Interviewer: How does a binder grip a surface with so few large side chains to hold? Our site on a pyrimidine 5'-nucleotidase from Pseudomonadota consists of alanine-rich helices edged by charged loops, and we have a 71-residue minibinder.

Target: MQQQSEITCRAASPGPDLRHLDTWVFDLDHTLYTVDGDQHTAMEERICRFVQQHLGMARDPAWALQKRYLQDYGSTLAGLIRHHGIDPDHYHDEINDIAGLALKPAPQLRSGLARLPGRRLVFTNNCGRFARAVLDRLEIADLFCAIVDAKALDFRAKPDPAAYAALVALQGVHADRAVLFEDSARNLVPANALGMTTVWLNNGLGQSYWRIATPELHIDHETGNLTQFLHSIRV

Starting binder: SKDELVKLAFAVYDKLKEQSGEKEAVSLIKVVAEAIKNGVDEDKIKSALEKVKNSDNINEAFIEFLKVLRK

Computed backbone of the complex, before any changes:
């Protein structure tokens, strides 16, 4: 008789129990879509050139300022508005490149999102027009009931706790029944403090720095693949 | 009306952070979030925030704010 090993189906392993959730909040950039390292570098260079041109700075000081504002204000744009009165529409028009992303329909992500009971929201430091364009290209826009964007936040970027107050107020979020999906670990800190479930998207784009810099942060779940995670959870 | 609530929350958050500290400012956010969760009327939340915004003694005003909204 031929011996057959019992095959354990790895796809059948029970995932996290998230049946208490009715509100699913997603960061946009590097969470609902990702880019390769060359695209990421190109975006950072566009920001640097914007800073150079609009503030009359050499590259090295502009790069340093870009990183300092990102660190201090949660986004380079937030610092540019606060200290230099930069027009956010002008900034977004120069920085966001929807065509260059070459986004394609994401049917497996769509089916994972469709499993989620209740409301799906976008919570982004980016502009709503770009967010809508991304969701349209991925063919998931109809699954989201709202986009809370940089303008709705009066350009107070995550991880500023005030941004999360705006999210809660604008959308009536019950934190204990909500989850935040984020690639930047520091952006999970205020969500955790409010009692939201936290999911860190460890996607390899250098965002691990914030995880190391935030060792005290409790992260409820970590994944390198959002789509796989959404299919694995119990809802 | 939600926009007005957000702007008022921002103003009070900034005032608390500058005058009392980040811990108090973060506590404001938690209290507002809890009030919204519990169905507290938006106008009551705004009124409580306005009292803190307009106060000459931020610490006393914040303590009263907590009493008003935690119930």
């Amino acid at each position: 008789m031929q011996q057959q090993s019992e095959i354990t189906c790895r796809a059948a392993s029970p995932g996290p129990d998230l049946r208490h959730l009715d509100t699913w909040v997603f960061d946009l950039d590097h969470t609902l879509y990702t880019v390769d390292g060359d695209q990421h570098t190109a975006m950072e260079e566009r920001i640097c050139r914007f800073v150079q041109q609009h503030l009359g700075m050499a590259r090295d000081p502009a790069w340093a300022l870009q990183k300092r504002y990102l660190q201090d204000y949660g986004s380079t744009l937030a610092g540019l508005i606060r200290h230099h009165g930069i027009d956010p529409d002008h900034y977004h028009d120069e920085i966001n490149d929807i065509a260059g992303l070459a986004l394609k329909p994401a049917p497996q992500l769509r089916s994972g999102l469709a499993r989620l009971p209740g409301r799906r929201l976008v919570f982004t430091n980016n502009c709503g027009r770009f967010a809508r364009a991304v969701l349209d290209r991925l063919e998931i826009a109809d699954l989201f009931c709202a986009i809370v964007d940089a303008k709705a936040l009066d350009f107070r970027a995550k991880p500023d706790p005030a941004a999360y107050a705006a999210l809660v107020a604008l959308q009536g979020v019950h934190a204990d029944r909500a989850v935040l999906f984020e690639d930047s670990a520091r952006n999970l800190v205020p969500a955790n403090a409010l009692g939201m479930t936290t999911v860190w998207l460890n996607n390899g784009l250098g965002q691990s720095y914030w995880r190391i810099a935030t060792p005290e942060l409790h992260i409820d779940h970590e994944t390198g693949n959002l789509t796989q995670f959404l299919h694995s959870i119990r809802v | 009306s939600k926009d007005e609530l957000v702007k008022l929350a921002f103003a009070v958050y900034d005032k608390l952070k500058e005058q009392s500290g980040e811990k108090e400012a973060v506590s404001l956010i938690k209290v507002v979030a809890e009030a919204i969760k519990n169905g507290v009327d938006e106008d009551k939340i705004k009124s409580a925030l306005e009292k803190v915004k307009n106060s000459d003694n931020i610490n006393e005003a914040f303590i009263e704010f907590l009493k008003v909204l935690r119930k």

Designer: It has to exclude water from nonpolar surface without burying unpaired charges. Every structure and binding change here is a computed prediction, not an observation. The starting binder has no reliable pose, and it is our first baseline, the best design so far.

Interviewer: Tell me if the binder mutations D3F+Y13P compromise binding.

Designer: Yes, predicted binding is compromised. Both sit in helix 1. Neither design docks convincingly, so contacts can't explain it, though proline lacks the backbone hydrogen a helix needs and may distort this one.

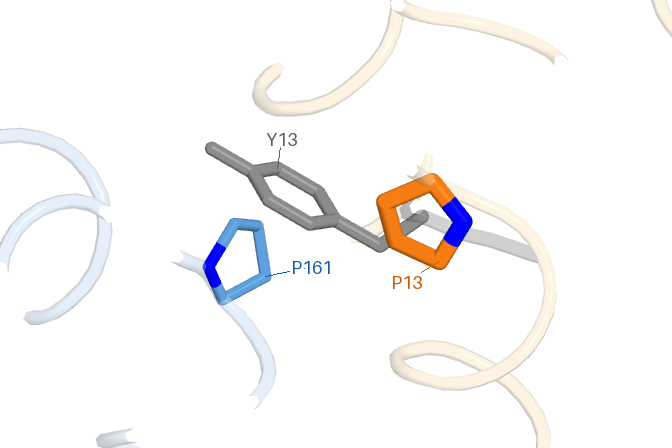
Y13P near target P161, with the old binder laid onto the new pose, the old side chain gray, the new one orange and target residues blue. These views use one predicted model apiece and draw its polar contacts as dashes; only those that persist from model to model count as bonds in the text.

Interviewer: Would swapping the baseline for the I29V+K37L variant improve our hit?

Designer: No, it's predicted to be a lateral change. Shortening one side chain and removing a charge in helix 2 still yields no settled pose, so the baseline stays.

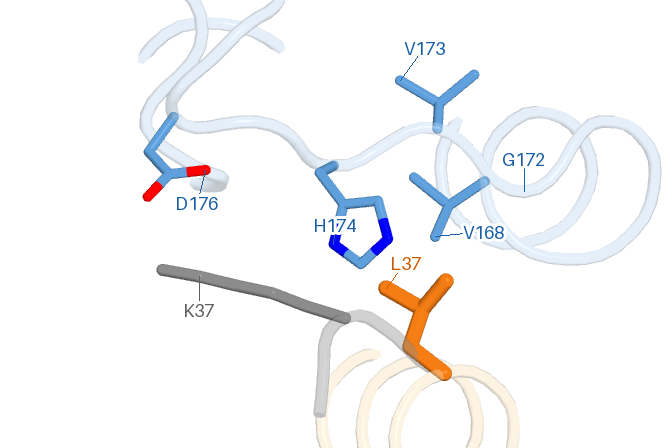
K37L with target V168, G172, V173, H174 and D176.

Interviewer: Would Y13H+D14E make the binder better?

Designer: Probably not; it looks worse in the prediction. Helix 1 gets a smaller, more polar ring and a longer acid, but without a trustworthy pose I can't say which matters.

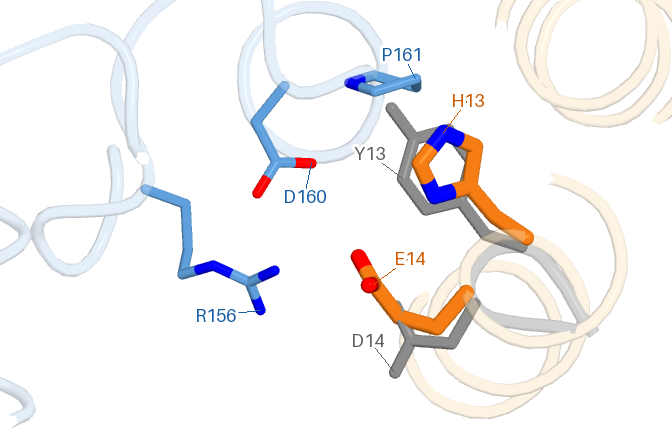
Y13H+D14E near target R156, D160 and P161, with the old binder laid onto the new pose.

Interviewer: Does L5V+F10L compromise binding?

Designer: Yes, it's expected to weaken it. Both mutations shrink nonpolar side chains in helix 1, perhaps leaving less surface to bury. The docking remains too uncertain to confirm that.

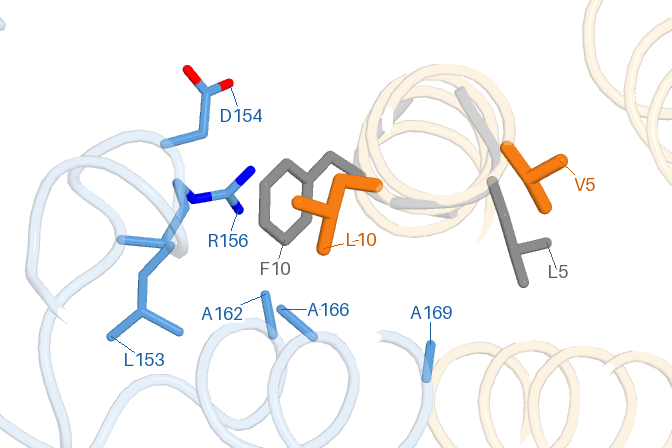
L5V+F10L with target L153, D154, R156, A162, A166 and A169.

Interviewer: Would switching to V32I+A33V improve our hit?

Designer: Yes, a large predicted improvement, and this variant becomes the baseline. A defined pose appears, with V33 in binder helix 2 resting against the target's V168 and L194. Valine offers those greasy side chains more surface than alanine can. I32 makes no consistent target contact but might help the binder's own packing, so I can't divide the credit.

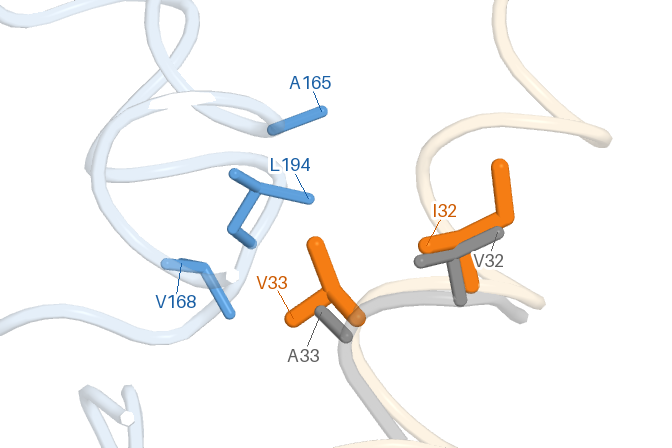
V32I+A33V with target A165, V168 and L194.

Interviewer: Would K2R+K30A improve on that?

Designer: Probably not; predicted binding looks far worse. In the baseline, the binder's K2 in helix 1 lies against target L170, and its K30 in helix 2 grazes target A193 and L194. The variant has no dependable pose. Lysine's hydrocarbon stem may be useful at either spot, but the two effects aren't separated.

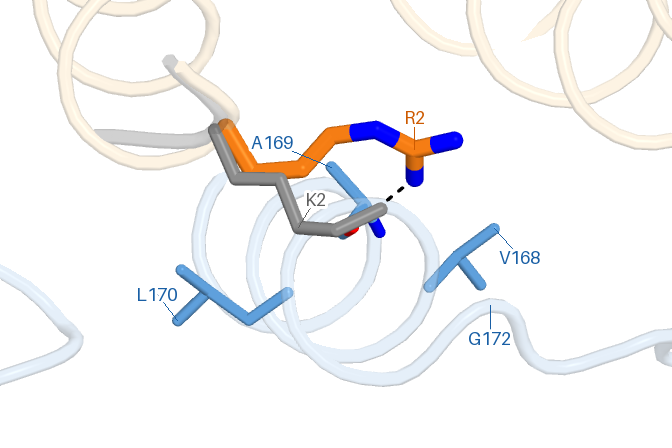
K2R with target V168, A169, L170 and G172.

Interviewer: Tell me if V33M+K37Y compromises binding.

Designer: It doesn't; it strengthens predicted binding, and both mutations carry forward. The binder's M33 keeps valine's contacts with target V168 and L194 and also reaches H174 and A175 in the loop, as suits a long, flexible side chain. Binder position 37 gives up a salt bridge with target D176, and the tyrosine lies against H174 and R177 instead. Aromatic rings often pair well with histidine and arginine.

Elsewhere, the binder's V26 meets target P161, its I29 meets L194, and its K30 hydrogen-bonds to the backbone of A193, while its I36 leaves A169. The gain may come from this broader fit along helix 2.

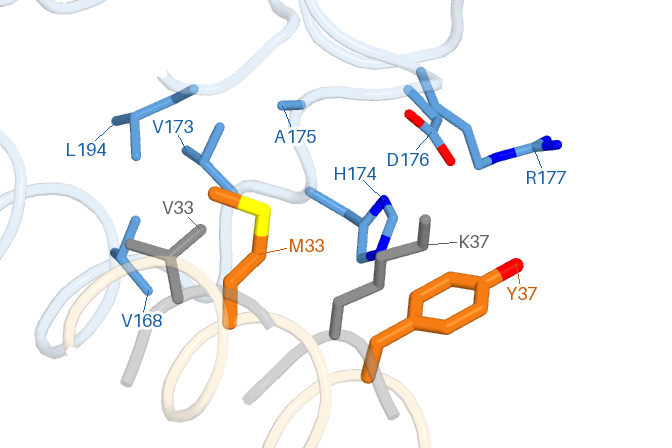
V33M+K37Y with target V168, H174, A175, D176, R177 and L194.

Interviewer: Would swapping this baseline for I29L+K30R improve our hit?

Designer: No, a large predicted setback. The binder's I29 sits among target P161, A165, V168 and L194, while its K30 has that backbone hydrogen bond and leans on L194. The variant no longer docks reliably. Leucine is isoleucine's size but branches farther from the backbone, so it may fit poorly, though the arginine could also contribute.

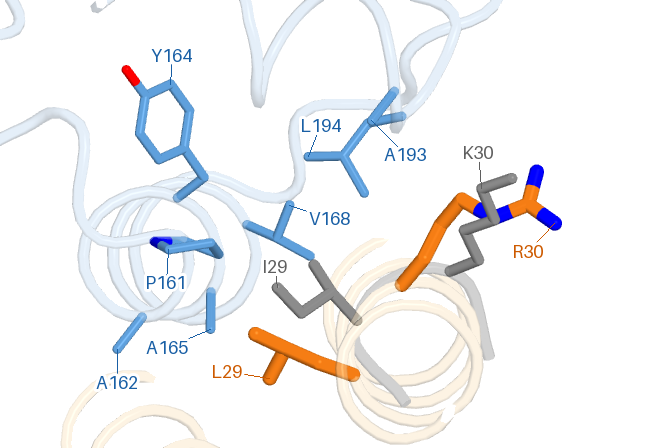
I29L+K30R laid onto the earlier design's pose, near target P161, A165, V168, A193 and L194.

Interviewer: Would V26M+I29L make the binder better?

Designer: Probably not; the prediction is far worse. The binder's V26 rests on target P161, which its I29 also touches, and with both replaced the pose becomes uncertain. Methionine could crowd the proline, but I29L recurs here, which raises my suspicion of it.

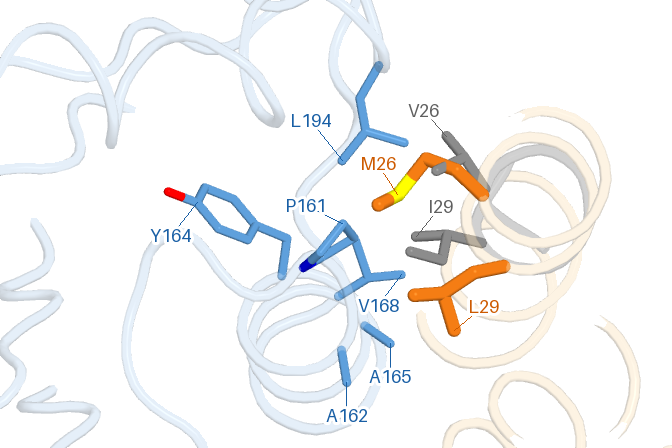
V26M+I29L laid onto the earlier design's pose, near target P161, A165, V168 and L194.

Interviewer: Is binding compromised by I29L+E42K?

Designer: Yes, severely, according to the prediction. No convincing pose survives. The binder's E42, in helix 3, has no regular contact with the target, so the leucine is the likelier cause, although reversing a charge can act indirectly. I infer that shape matters at position 29 as well as greasiness.

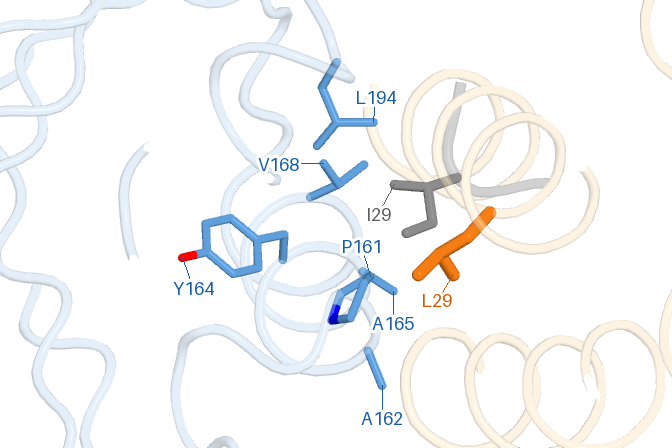
I29L laid onto the earlier design's pose, near target P161, Y164, A165, V168 and L194.

Interviewer: Would moving to K30R+M33V improve our hit?

Designer: No, a major setback in predicted binding. The binder's R30 keeps the hydrogen bond to target A193 but loses L194. Its V33 touches A165 and V168, giving up H174, A175 and L194.

The binder's I29 also trades L194 for A162, its I36 regains A169 as L5 loses it, and its E34 drops a hydrogen bond to H174. Helix 2 seems to loosen its hold on both L194 and the loop.

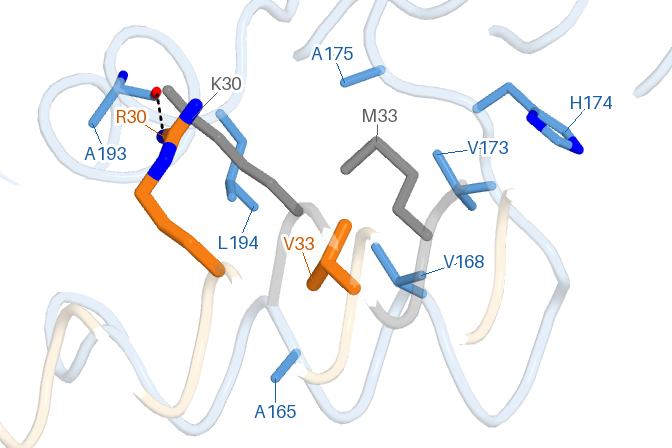
K30R+M33V with target A165, V168, H174, A175, A193 and L194.

Interviewer: Would K2D+A48G make the binder better?

Designer: Probably not; it's computed to be far worse, with no clear pose. Aspartate is short and charged, a poor substitute for the lysine stem lying on target L170. The binder's A48 has no lasting target contact, but glycine there could destabilize helix 3. Either might be responsible.

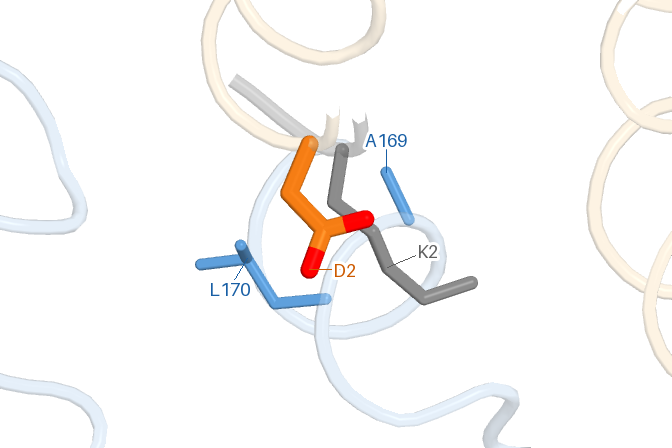
K2D with target A169 and L170.

Interviewer: Tell me if K7T+Y13R compromises binding.

Designer: Yes, predicted binding falls sharply, and the pose is no longer credible. In helix 1, the binder's K7 only brushes target D154, whereas its Y13 covers P161 and A162. Aromatic faces suit proline rings, so losing the tyrosine is my guess, though it isn't tested alone.

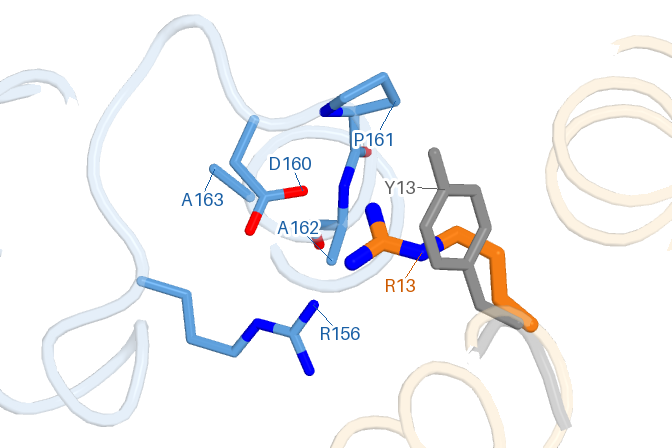
Y13R laid onto the earlier design's pose, near target R156, D160, P161 and A162.

Interviewer: Would trading the baseline for E22P+M33V improve our hit?

Designer: No, the predicted setback is large. The binder's E22 in helix 2 just skims target P161, and proline there makes no stable contact. Its V33 touches A165, V168 and L194 but again misses H174 and A175.

The binder's Y13 and V26 both leave P161, and L5 leaves A169. New contacts, from its I29 to A162, I36 to A169 and a Y13 hydrogen bond to D160, apparently don't compensate. Valine at 33 belongs to an earlier gain over alanine, but both returns to it suggest methionine's reach is preferable.

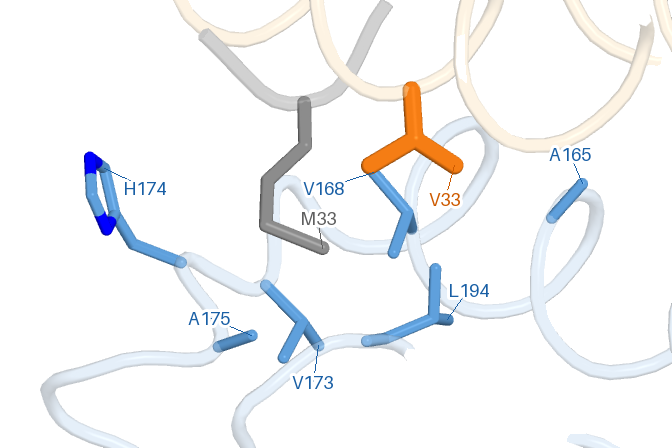
M33V with target A165, V168, H174, A175 and L194.

Interviewer: Would I29V+E34W make the binder better?

Designer: Probably not; it looks far worse in the prediction, and the docking turns unreliable. Valine trims the binder's well-surrounded I29. Tryptophan removes an acid close to target D176, which might relieve repulsion, but it adds bulk and replaces the glutamate that touches and hydrogen-bonds to H174. I29V appears earlier in a neutral variant, but that comparison has no defined interface to lose.

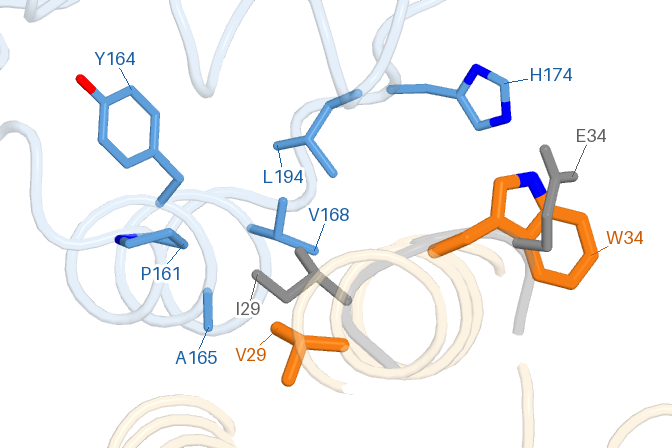
I29V+E34W laid onto the earlier design's pose, near target P161, A165, V168, H174 and L194.

Interviewer: Which design comes out best overall?

Designer: The one carrying V32I+A33M+K37Y relative to the start. It has a confidently modelled interface and far better predicted binding.

Final binder: SKDELVKLAFAVYDKLKEQSGEKEAVSLIKVIMEAIYNGVDEDKIKSALEKVKNSDNINEAFIEFLKVLRK

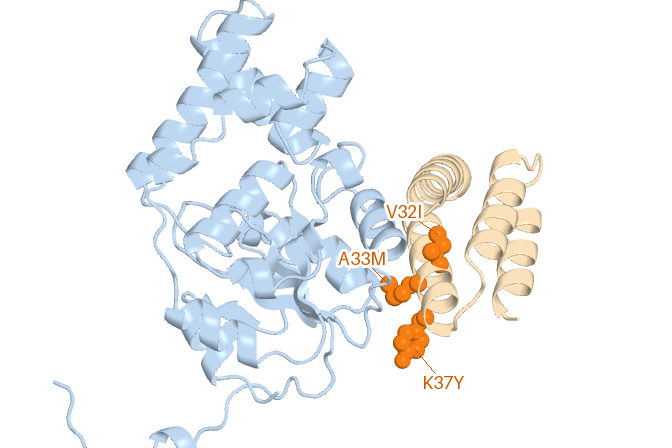
The whole final complex, with the target pale blue, the binder pale orange and side chains that differ from the start as orange spheres.

Interviewer: So what does this target want from a binder?

Designer: The predictions favor two helices laying nonpolar side chains across its surface. On binder helix 2, they favor isoleucine at 29 among target P161, A165, V168 and L194, flanked by V26, and a long methionine at 33 reaching from V168 and L194 to the H174 loop. Binder I36 adds cover for V168. At the rim, the preferred set is lysine at 30 for the target's A193 backbone, a hydrogen-bonding glutamate at 34 for H174, and an aromatic at 37 against H174 and R177.

On binder helix 1, the favored design has aromatics at 10 and 13, with F10 spanning target L153, D154, R156, A162 and A166, and Y13 over P161 and A162. The binder's K2, L5 and V6 cover the stretch around A169 and L170, and its D14 forms a salt bridge with target R156.

The predictions argue against leucine at 29, shortening 33, replacing the lysines at 2 and 30 or the tyrosine at 13, and putting proline or glycine into the helices. Every variant pairs two mutations, so the warnings that recur with different partners are the firmest.